# Nanobody swaps against a phage tail assembly protein

Target, a phage tail assembly protein: MESLLDSMTITLSRPFIIKGESCDTITIREPKLRDRIMFSNDKSGLEERTATMLARLANLEREDLYALPACDYDQIEAAFNELVKHPKDRHQI

Starting nanobody (both chains numbered sequentially): DVQLQASGGGSVQAGGSLRLSCVASQNLSRFGLLGWYRQVPGSQRERVALILPFGTIYAGSVEGRFTISRDNAKNSIYLQMNNLKPEDSAVYYCRAVGFRVYWGQGTQVTVSS

In silico complex, binder last:
Amino acid sequence: MESLLDSMTITLSRPFIIKGESCDTITIREPKLRDRIMFSNDKSGLEERTATMLARLANLEREDLYALPACDYDQIEAAFNELVKHPKDRHQI
Amino acid sequence: DVQLQASGGGSVQAGGSLRLSCVASQNLSRFGLLGWYRQVPGSQRERVALILPFGTIYAGSVEGRFTISRDNAKNSIYLQMNNLKPEDSAVYYCRAVGFRVYWGQGTQVTVSS
């Protein structure tokens, strides 16, 4: 997993087709205030709100996330968890 | 490694209350996503309640009746379940997302009519 100050790239457990292209990685960007506001204003259900937010951070569609193996979705959640922390508090690899 | 210990399950009559607890072996500040899930035999685990940095969210079936909370001093996550219904019967699992995903072992909740 590659980590920059404002993004993290996870390696998928297997190649995945996104918009007709085979992908081995997904990059998640650091959330910004706009992302928090959009999440707060989202009135959809629990699963939809979370998936919508994470898909936005990954520059994917929500349906792309729904199709991922659970272990790969878990990696996206872990990346989000690191990116919401102050950089000094993030896990060092 | 991180261990999550869930407790507080039991049997209760419909309309009753239970409070589930989940104690983490590490400081909760290491986790950005915290939650409770439940599973009825033969079904997939479903999300019940989540704590995110951006706020808390609940499944529609439990909103208004369940409250998720955290106590950082005790490294604990709670699920207060009020006005319980027979359809709330399930094994409840806590989940914490840090560097990777961690699950508790589960605690049985049984609600009788």
């Amino acid at each position: 997993m590659e980590s920059l100050l404002d993004s993290m790239t996870i390696t998928l457990s297997r190649p995945f087709i996104i918009k007709g292209e085979s992908c081995d990685t997904i990059t998640i960007r650091e959330p910004k205030l706009r992302d928090r506001i959009m999440f707060s204003n989202d009135k959809s259900g629990l699963e939809e709100r979370t998936a919508t937010m994470l898909a936005r951070l990954a520059n994917l569609e929500r349906e792309d996330l729904y199709a991922l193996p659970a272990c790969d979705y878990d990696q996206i959640e872990a990346a989000f968890n690191e990116l919401v922390k102050h950089p000094k508090d993030r896990h060092q690899i | 490694d991180v261990q999550l210990q869930a407790s507080g399950g039991g049997s209760v009559q419909a309309g009753g209350s239970l409070r589930l607890s989940c104690v983490a072996s590490q400081n909760l500040s290491r986790f950005g996503l915290l939650g409770w899930y439940r599973q009825v035999p033969g079904s997939q685990r479903e999300r019940v309640a989540l704590i995110l940095p951006f706020g808390t969210i609940y499944a529609g079936s439990v909103e208004g009746r369940f409250t998720i909370s955290r106590d950082n001093a005790k490294n604990s996550i709670y699920l207060q379940m009020n006005n319980l219904k027979p359809e709330d019967s399930a094994v409840y699992y806590c989940r914490a997302v840090g560097f990777r995903v961690y699950w508790g072992q589960g605690t049985q909740v049984t609600v009788s009519s």

Nothing here has been assayed; all structures and effects on binding are model predictions.

## The loops facing target F39, L46 and N81

The first mutant swaps L to D at position 52 and V to I at position 97. In the starting binder, L52 rests on target F39, and V97 on target E77 and A78. Predicted binding is looser than for the start, which remains our reference. The mutant has no reliable pose. A charge beside a hydrophobic ring could be costly, but so could extra bulk at 97.

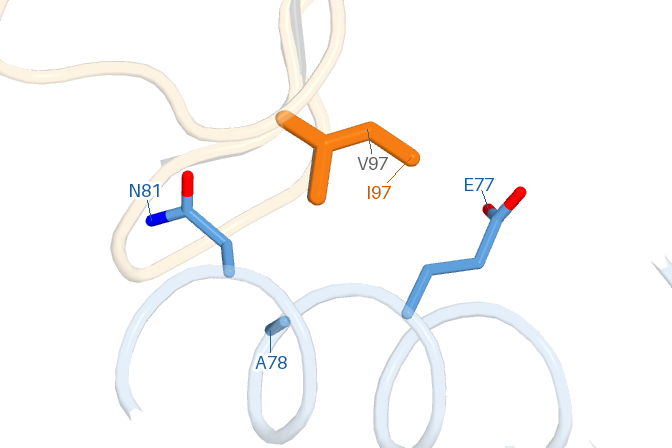
V to I at position 97 near target E77, A78 and N81, overlaid on the earlier pose, with the old side chain gray, the new one orange and target residues blue. Throughout, dashed lines are the polar contacts of just the one model drawn; some don't hold up in repeat predictions, and the text doesn't count them.

Next is F to L at position 31 in CDR1, where the phenylalanine only grazes target N81. Predicted affinity goes up, and this becomes the reference. Leucine makes just as little contact, while binder F54 picks up target D35 and binder R47 loses packing against target E47. The effect may be indirect, through loop shape.

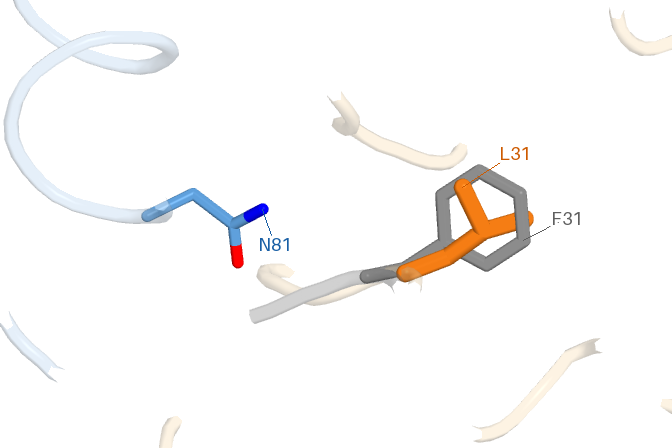
F to L at position 31, with target N81.

Now take Y to F at position 58 in CDR2, a residue that just brushes target L46. The modelled interface binds about the same, so the reference keeps Y58. Phenylalanine is equally peripheral, suggesting the hydroxyl contributes little.

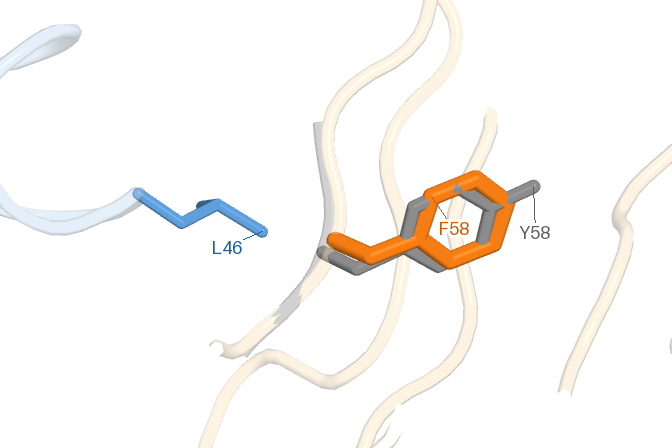
Y to F at position 58, with target L46.

This mutant pairs G to N at position 32 with F to Y at position 99. G32 hydrogen-bonds to target N81 through its backbone, and F99 leans on target H91. With both swaps we see tighter predicted binding, and both carry forward.

N32 keeps the backbone bond, adds hydrogen bonds to the side chain and backbone of target N81, and packs against target N81 and V84. Y99 stays on H91 and gains a backbone bond to target E82. The richer polar network plausibly helps, though neither swap can be credited alone.

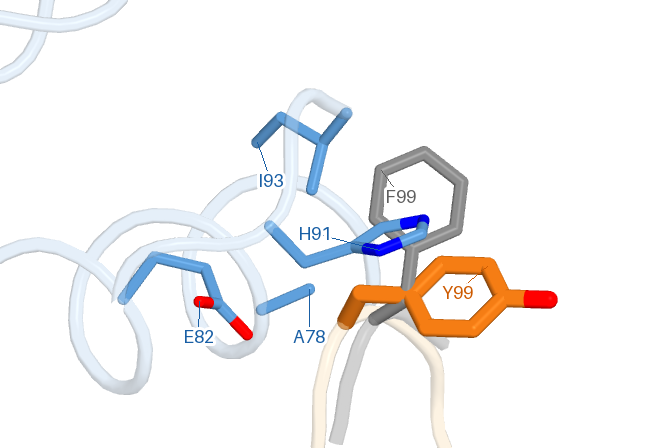
F to Y at position 99, with target A78, E82, H91 and I93.

Also in CDR1 is R to H at position 30. The arginine hydrogen-bonds to target N81 and the backbone of target D89, and sits near the positive target K85. The predicted interaction benefits, so H30 joins the reference.

Histidine keeps only the backbone bond to N81, but being mostly neutral, it probably relieves repulsion from K85. Elsewhere, binder R47 gains a salt bridge to target E77, and binder L52 reaches target M53 and F80.

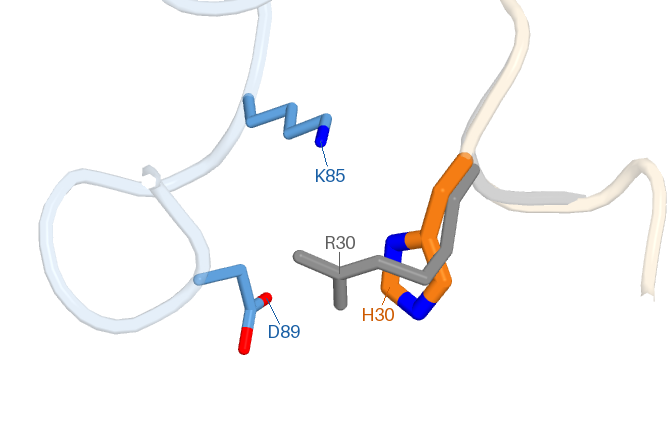
R to H at position 30, with target K85 and D89.

## Around target H91, F80 and the acidic patch

Here we swap Y to T at position 58 and Y to H at position 99. Y58 skims target L46, while Y99 lies against target E82 and H91. This binder is predicted to be far looser than the reference and is dropped. T58 stays marginal, and H99 makes only glancing contacts. Lost packing at 99 is the visible suspect, although position 58 could matter for the binder's own fold.

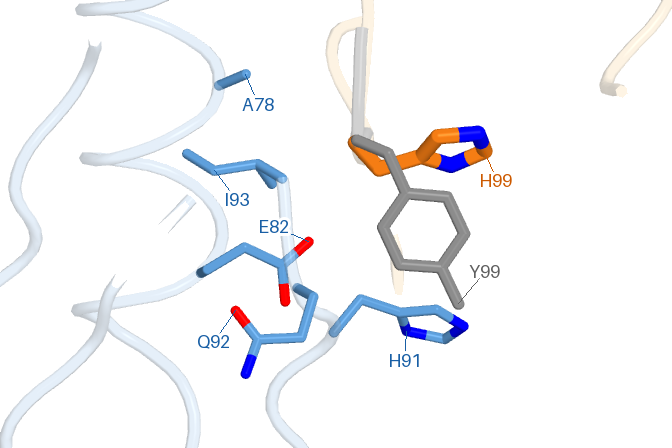
Y to H at position 99, with target A78, E82, H91, Q92 and I93.

Consider L to N at position 52, where leucine now touches target F39, M53 and F80. Predicted affinity holds roughly steady, and L52 stays. Asparagine hardly reaches those residues, while binder H30 and L50 pick up contacts with target D89 and L46, respectively. Either these compensate or the leucine's packing is worth less than it looks.

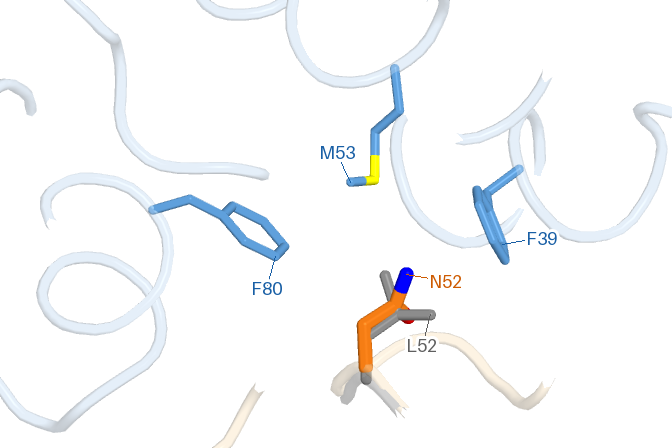
L to N at position 52, with target F39, M53 and F80.

The next pair is L to Q at position 33 and R to A at position 100. L33 sits against target E77, F80 and N81, whereas R100 only brushes target A78. The modelled interface binds far worse, and neither swap is kept. Q33 loses F80 and just grazes the other residues, and binder L52 also leaves F80. Uncovering that hydrophobic ring is a plausible cause, but removing the charge at 100 may contribute.

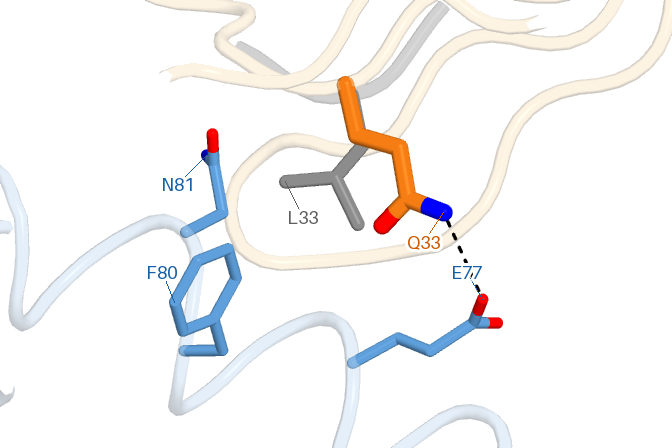
L to Q at position 33, with target E77, F80 and N81.

Now combine L to V at position 52 with Y to I at position 99. L52 covers target F39, M53 and F80, and Y99 meets target E82 and H91. The result is looser predicted binding, so the reference stands. V52 retains only F39, and I99 keeps H91 but trades E82 for target I93. Since asparagine is tolerated at 52, I lean toward position 99 as the cause, without proof.

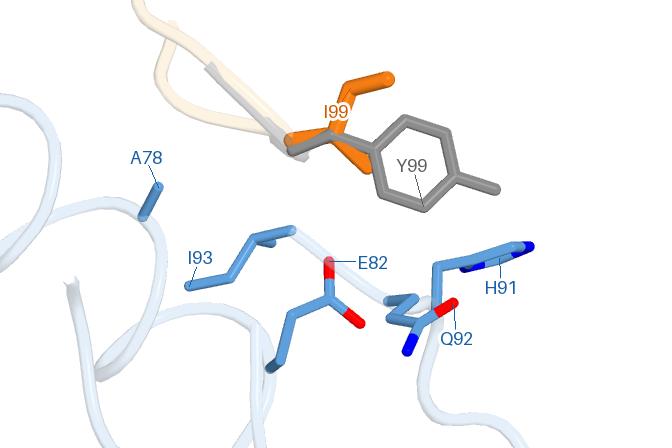
Y to I at position 99, with target A78, E82, H91, Q92 and I93.

A single swap, Y to S at position 99, replaces the ring lying against target E82 and H91. The predicted interaction suffers, and Y99 stays. Serine loses H91 and scarcely reaches target A78 and E82. With no second swap involved, this shows that tyrosine contributes, probably through its broad packing surface.

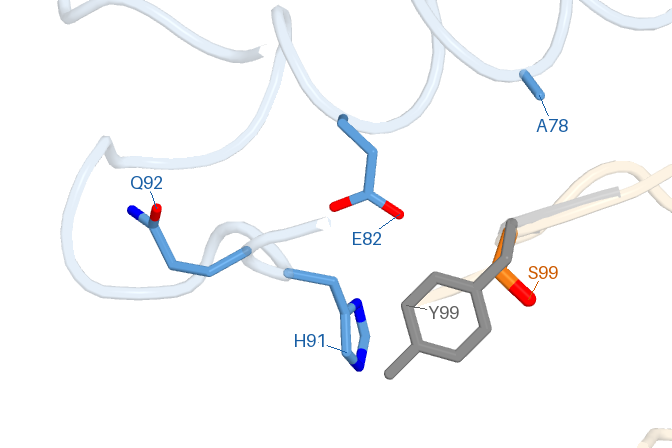
Y to S at position 99, with target A78, E82, H91 and Q92.

Next come L to H at position 50 and R to S at position 95. L50 lightly touches target L46 and T50, while R95 forms salt bridges with target D74 and E77. The prediction is a far looser binder, which is set aside. No trustworthy pose emerges. Serine cannot replace the charge pairing with that acidic patch, a likely cost, though histidine at 50 could also be disruptive.

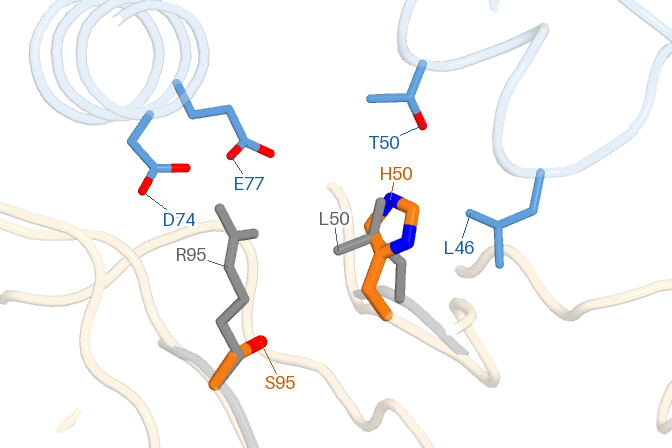
L to H at position 50 and R to S at position 95, overlaid on the earlier pose, with target L46, T50, D74 and E77.

## The pocket at target M53 and the surrounding surface

Take F to W at position 54 in CDR2. The phenylalanine nestles among target P31, D35, R36, F39, M53 and F80. Predicted affinity rises, and W54 enters the reference. Tryptophan touches the same residues, so its larger ring probably fills this mostly hydrophobic pocket more fully. The gain comes even though binder L52 and P53 both lose contact with target F80.

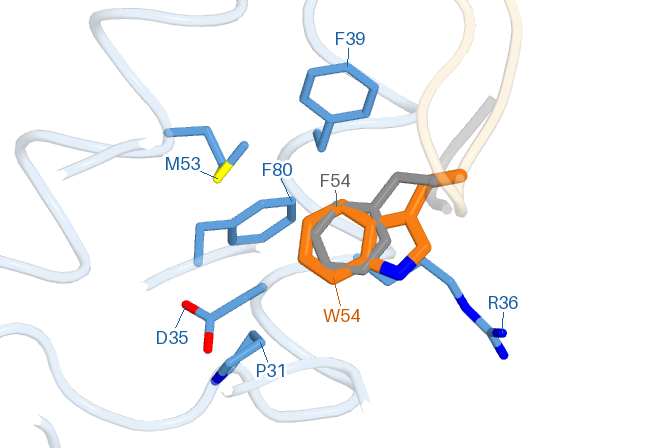
F to W at position 54, with target P31, D35, R36, F39, M53 and F80.

This mutant has L to R at position 33 and G to S at position 98. L33 rests on target F80 and N81, and the G98 backbone hydrogen-bonds to N81. The modelled interface binds far worse, so both are discarded.

The binder adopts a different pose, with R33 forming salt bridges to target E47, D74 and E77, and the S98 backbone bonding to target Q75. These new bonds apparently cannot make up for the original fit, and either swap could drive the shift.

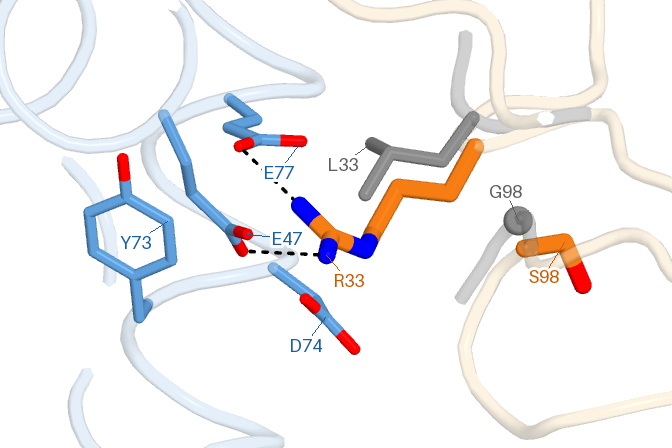
L to R at position 33 and G to S at position 98, with the old binder overlaid on the new pose, near target E47, Y73, D74 and E77.

Now we pair W to F at position 54 with I to S at position 57. W54 occupies the pocket around target M53, and I57 lies on target F39 and L46. We get far looser predicted binding, and the reference is unchanged. F54 keeps the pocket contacts, but S57 loses F39 and only skims target L46 and R49. Undoing the tryptophan gain probably explains part of the drop, and losing hydrophobic bulk at 57 may explain the rest.

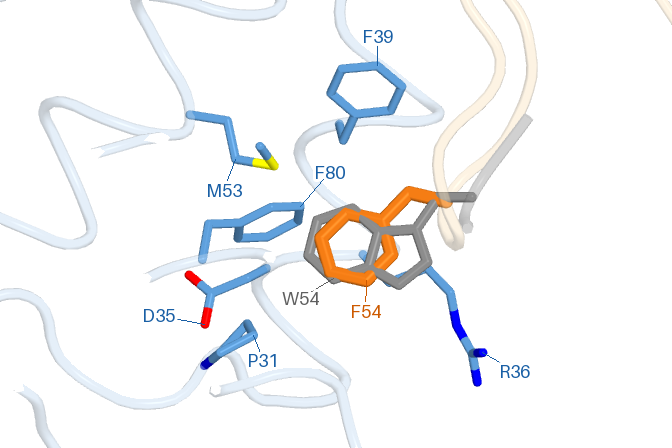
W to F at position 54, with target P31, D35, R36, F39, M53 and F80.

Another pair is P to I at position 53 and Y to H at position 99. P53 touches target V84, while Y99 packs against target E82 and H91 and bonds to E82 through its backbone. The predicted interaction suffers badly, and neither is retained. I53 still meets V84, but H99 keeps only the backbone bond. That echoes the earlier histidine mutant, although losing proline's rigidity could also unsettle CDR2.

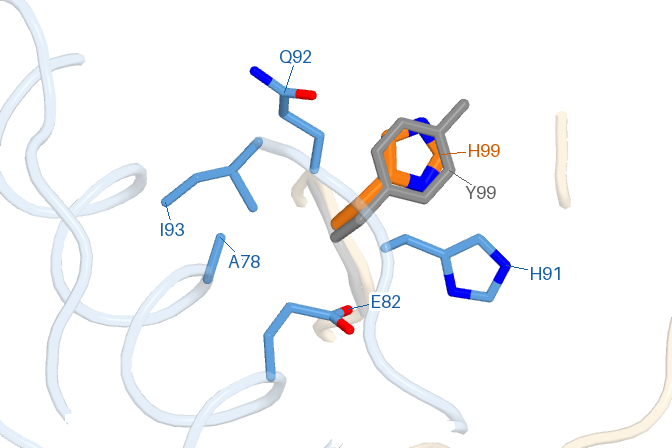
Y to H at position 99, with target A78, E82, H91, Q92 and I93.

Here the swaps are W to Y at position 54, in the pocket around target M53, and Y to N at position 99, against target E82 and H91. This binder is expected to be far looser than the reference and goes no further. Y54 no longer packs against target P31 or D35, and N99 makes only faint contacts. Both sites lose ring surface, so both may contribute.

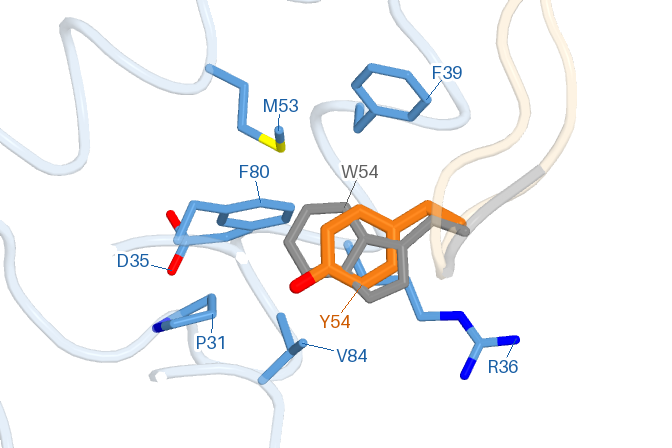
W to Y at position 54, with target P31, D35, R36, F39, M53, F80 and V84.

Next, L to V at position 31 accompanies I to F at position 57. L31 only grazes target N81, and I57 sits on target F39 and L46. Predicted affinity goes up, making this the reference.

V31 remains peripheral, while F57 keeps F39 and trades L46 for target S40. Binder Y37 gains a hydrogen bond to target E47, and binder V97 a backbone bond to target N81, though binder N32 loses some of its hold on N81. Ring packing against F39 is an appealing explanation, but position 31 has already mattered without much contact.

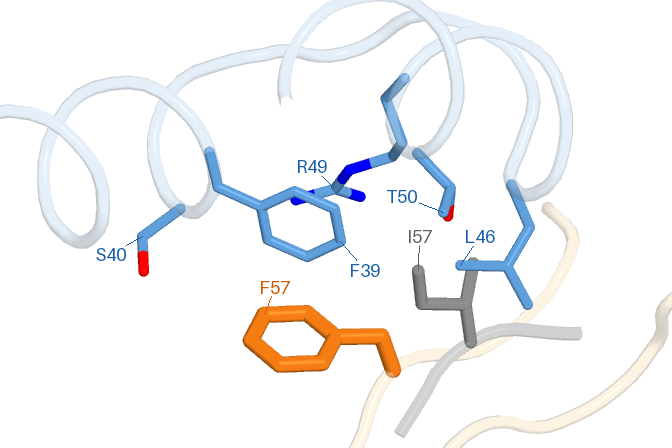
I to F at position 57, with target F39, S40, L46, R49 and T50.

In CDR3, try V to S at position 101, where valine packs against target D74. The modelled interface binds worse, so V101 stays. Serine still touches D74, but binder Y37 loses its bond to target E47, and binder V97 its packing on target N81. The local contact doesn't explain the result; valine may help hold the loop in place.

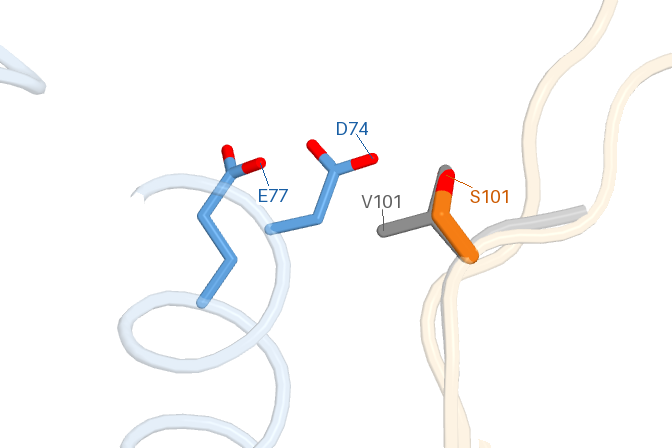
V to S at position 101, with target D74 and E77.

## What this target wants from a binder

The best design carries H30, V31, N32, W54, F57 and Y99. It is predicted to bind far better than the start, with a confidently modelled interface.

Its sequence: DVQLQASGGGSVQAGGSLRLSCVASQNLSHVNLLGWYRQVPGSQRERVALILPWGTFYAGSVEGRFTISRDNAKNSIYLQMNNLKPEDSAVYYCRAVGYRVYWGQGTQVTVSS

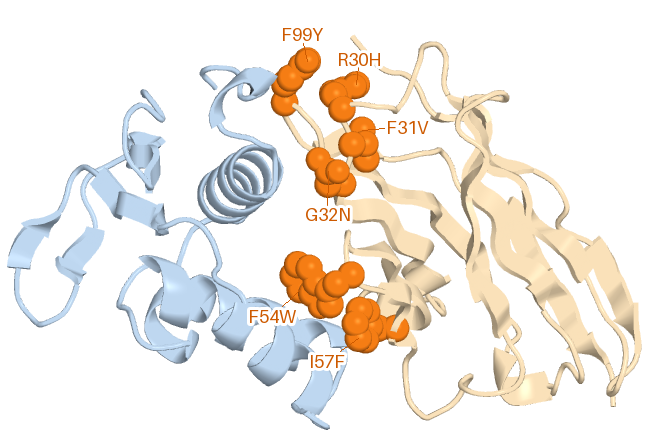
The final complex, with the target pale blue, the binder pale orange and side chains that differ from the start as orange spheres.

The predictions favor large aromatics at the main packing sites: tryptophan at binder position 54 against target R36, F39, M53 and F80, and tyrosine at 99 against target E82 and H91. Phenylalanine at 57, beside target F39, also looks suitable, though it arrives with another swap.

Target N81 is the hydrogen-bonding hub, engaged by binder H30, N32, V97 and G98, largely through their backbones. Binder R47 and R95 supply positive charge for target E47, D74 and E77, while binder L33 covers target F80. These look worth preserving, though none is swapped alone.

The predictions also prefer histidine to arginine at 30, near target K85, and leucine to phenylalanine at 31, where valine serves in the best design. Asparagine at 52 and phenylalanine at 58 are tolerated. The clearest thing to avoid is serine at 99 or 101. On the less direct evidence of paired swaps, also avoid polar or charged residues at 33, aspartate at 52, serine at 57, smaller side chains at 99 generally, and losing the arginine at 95.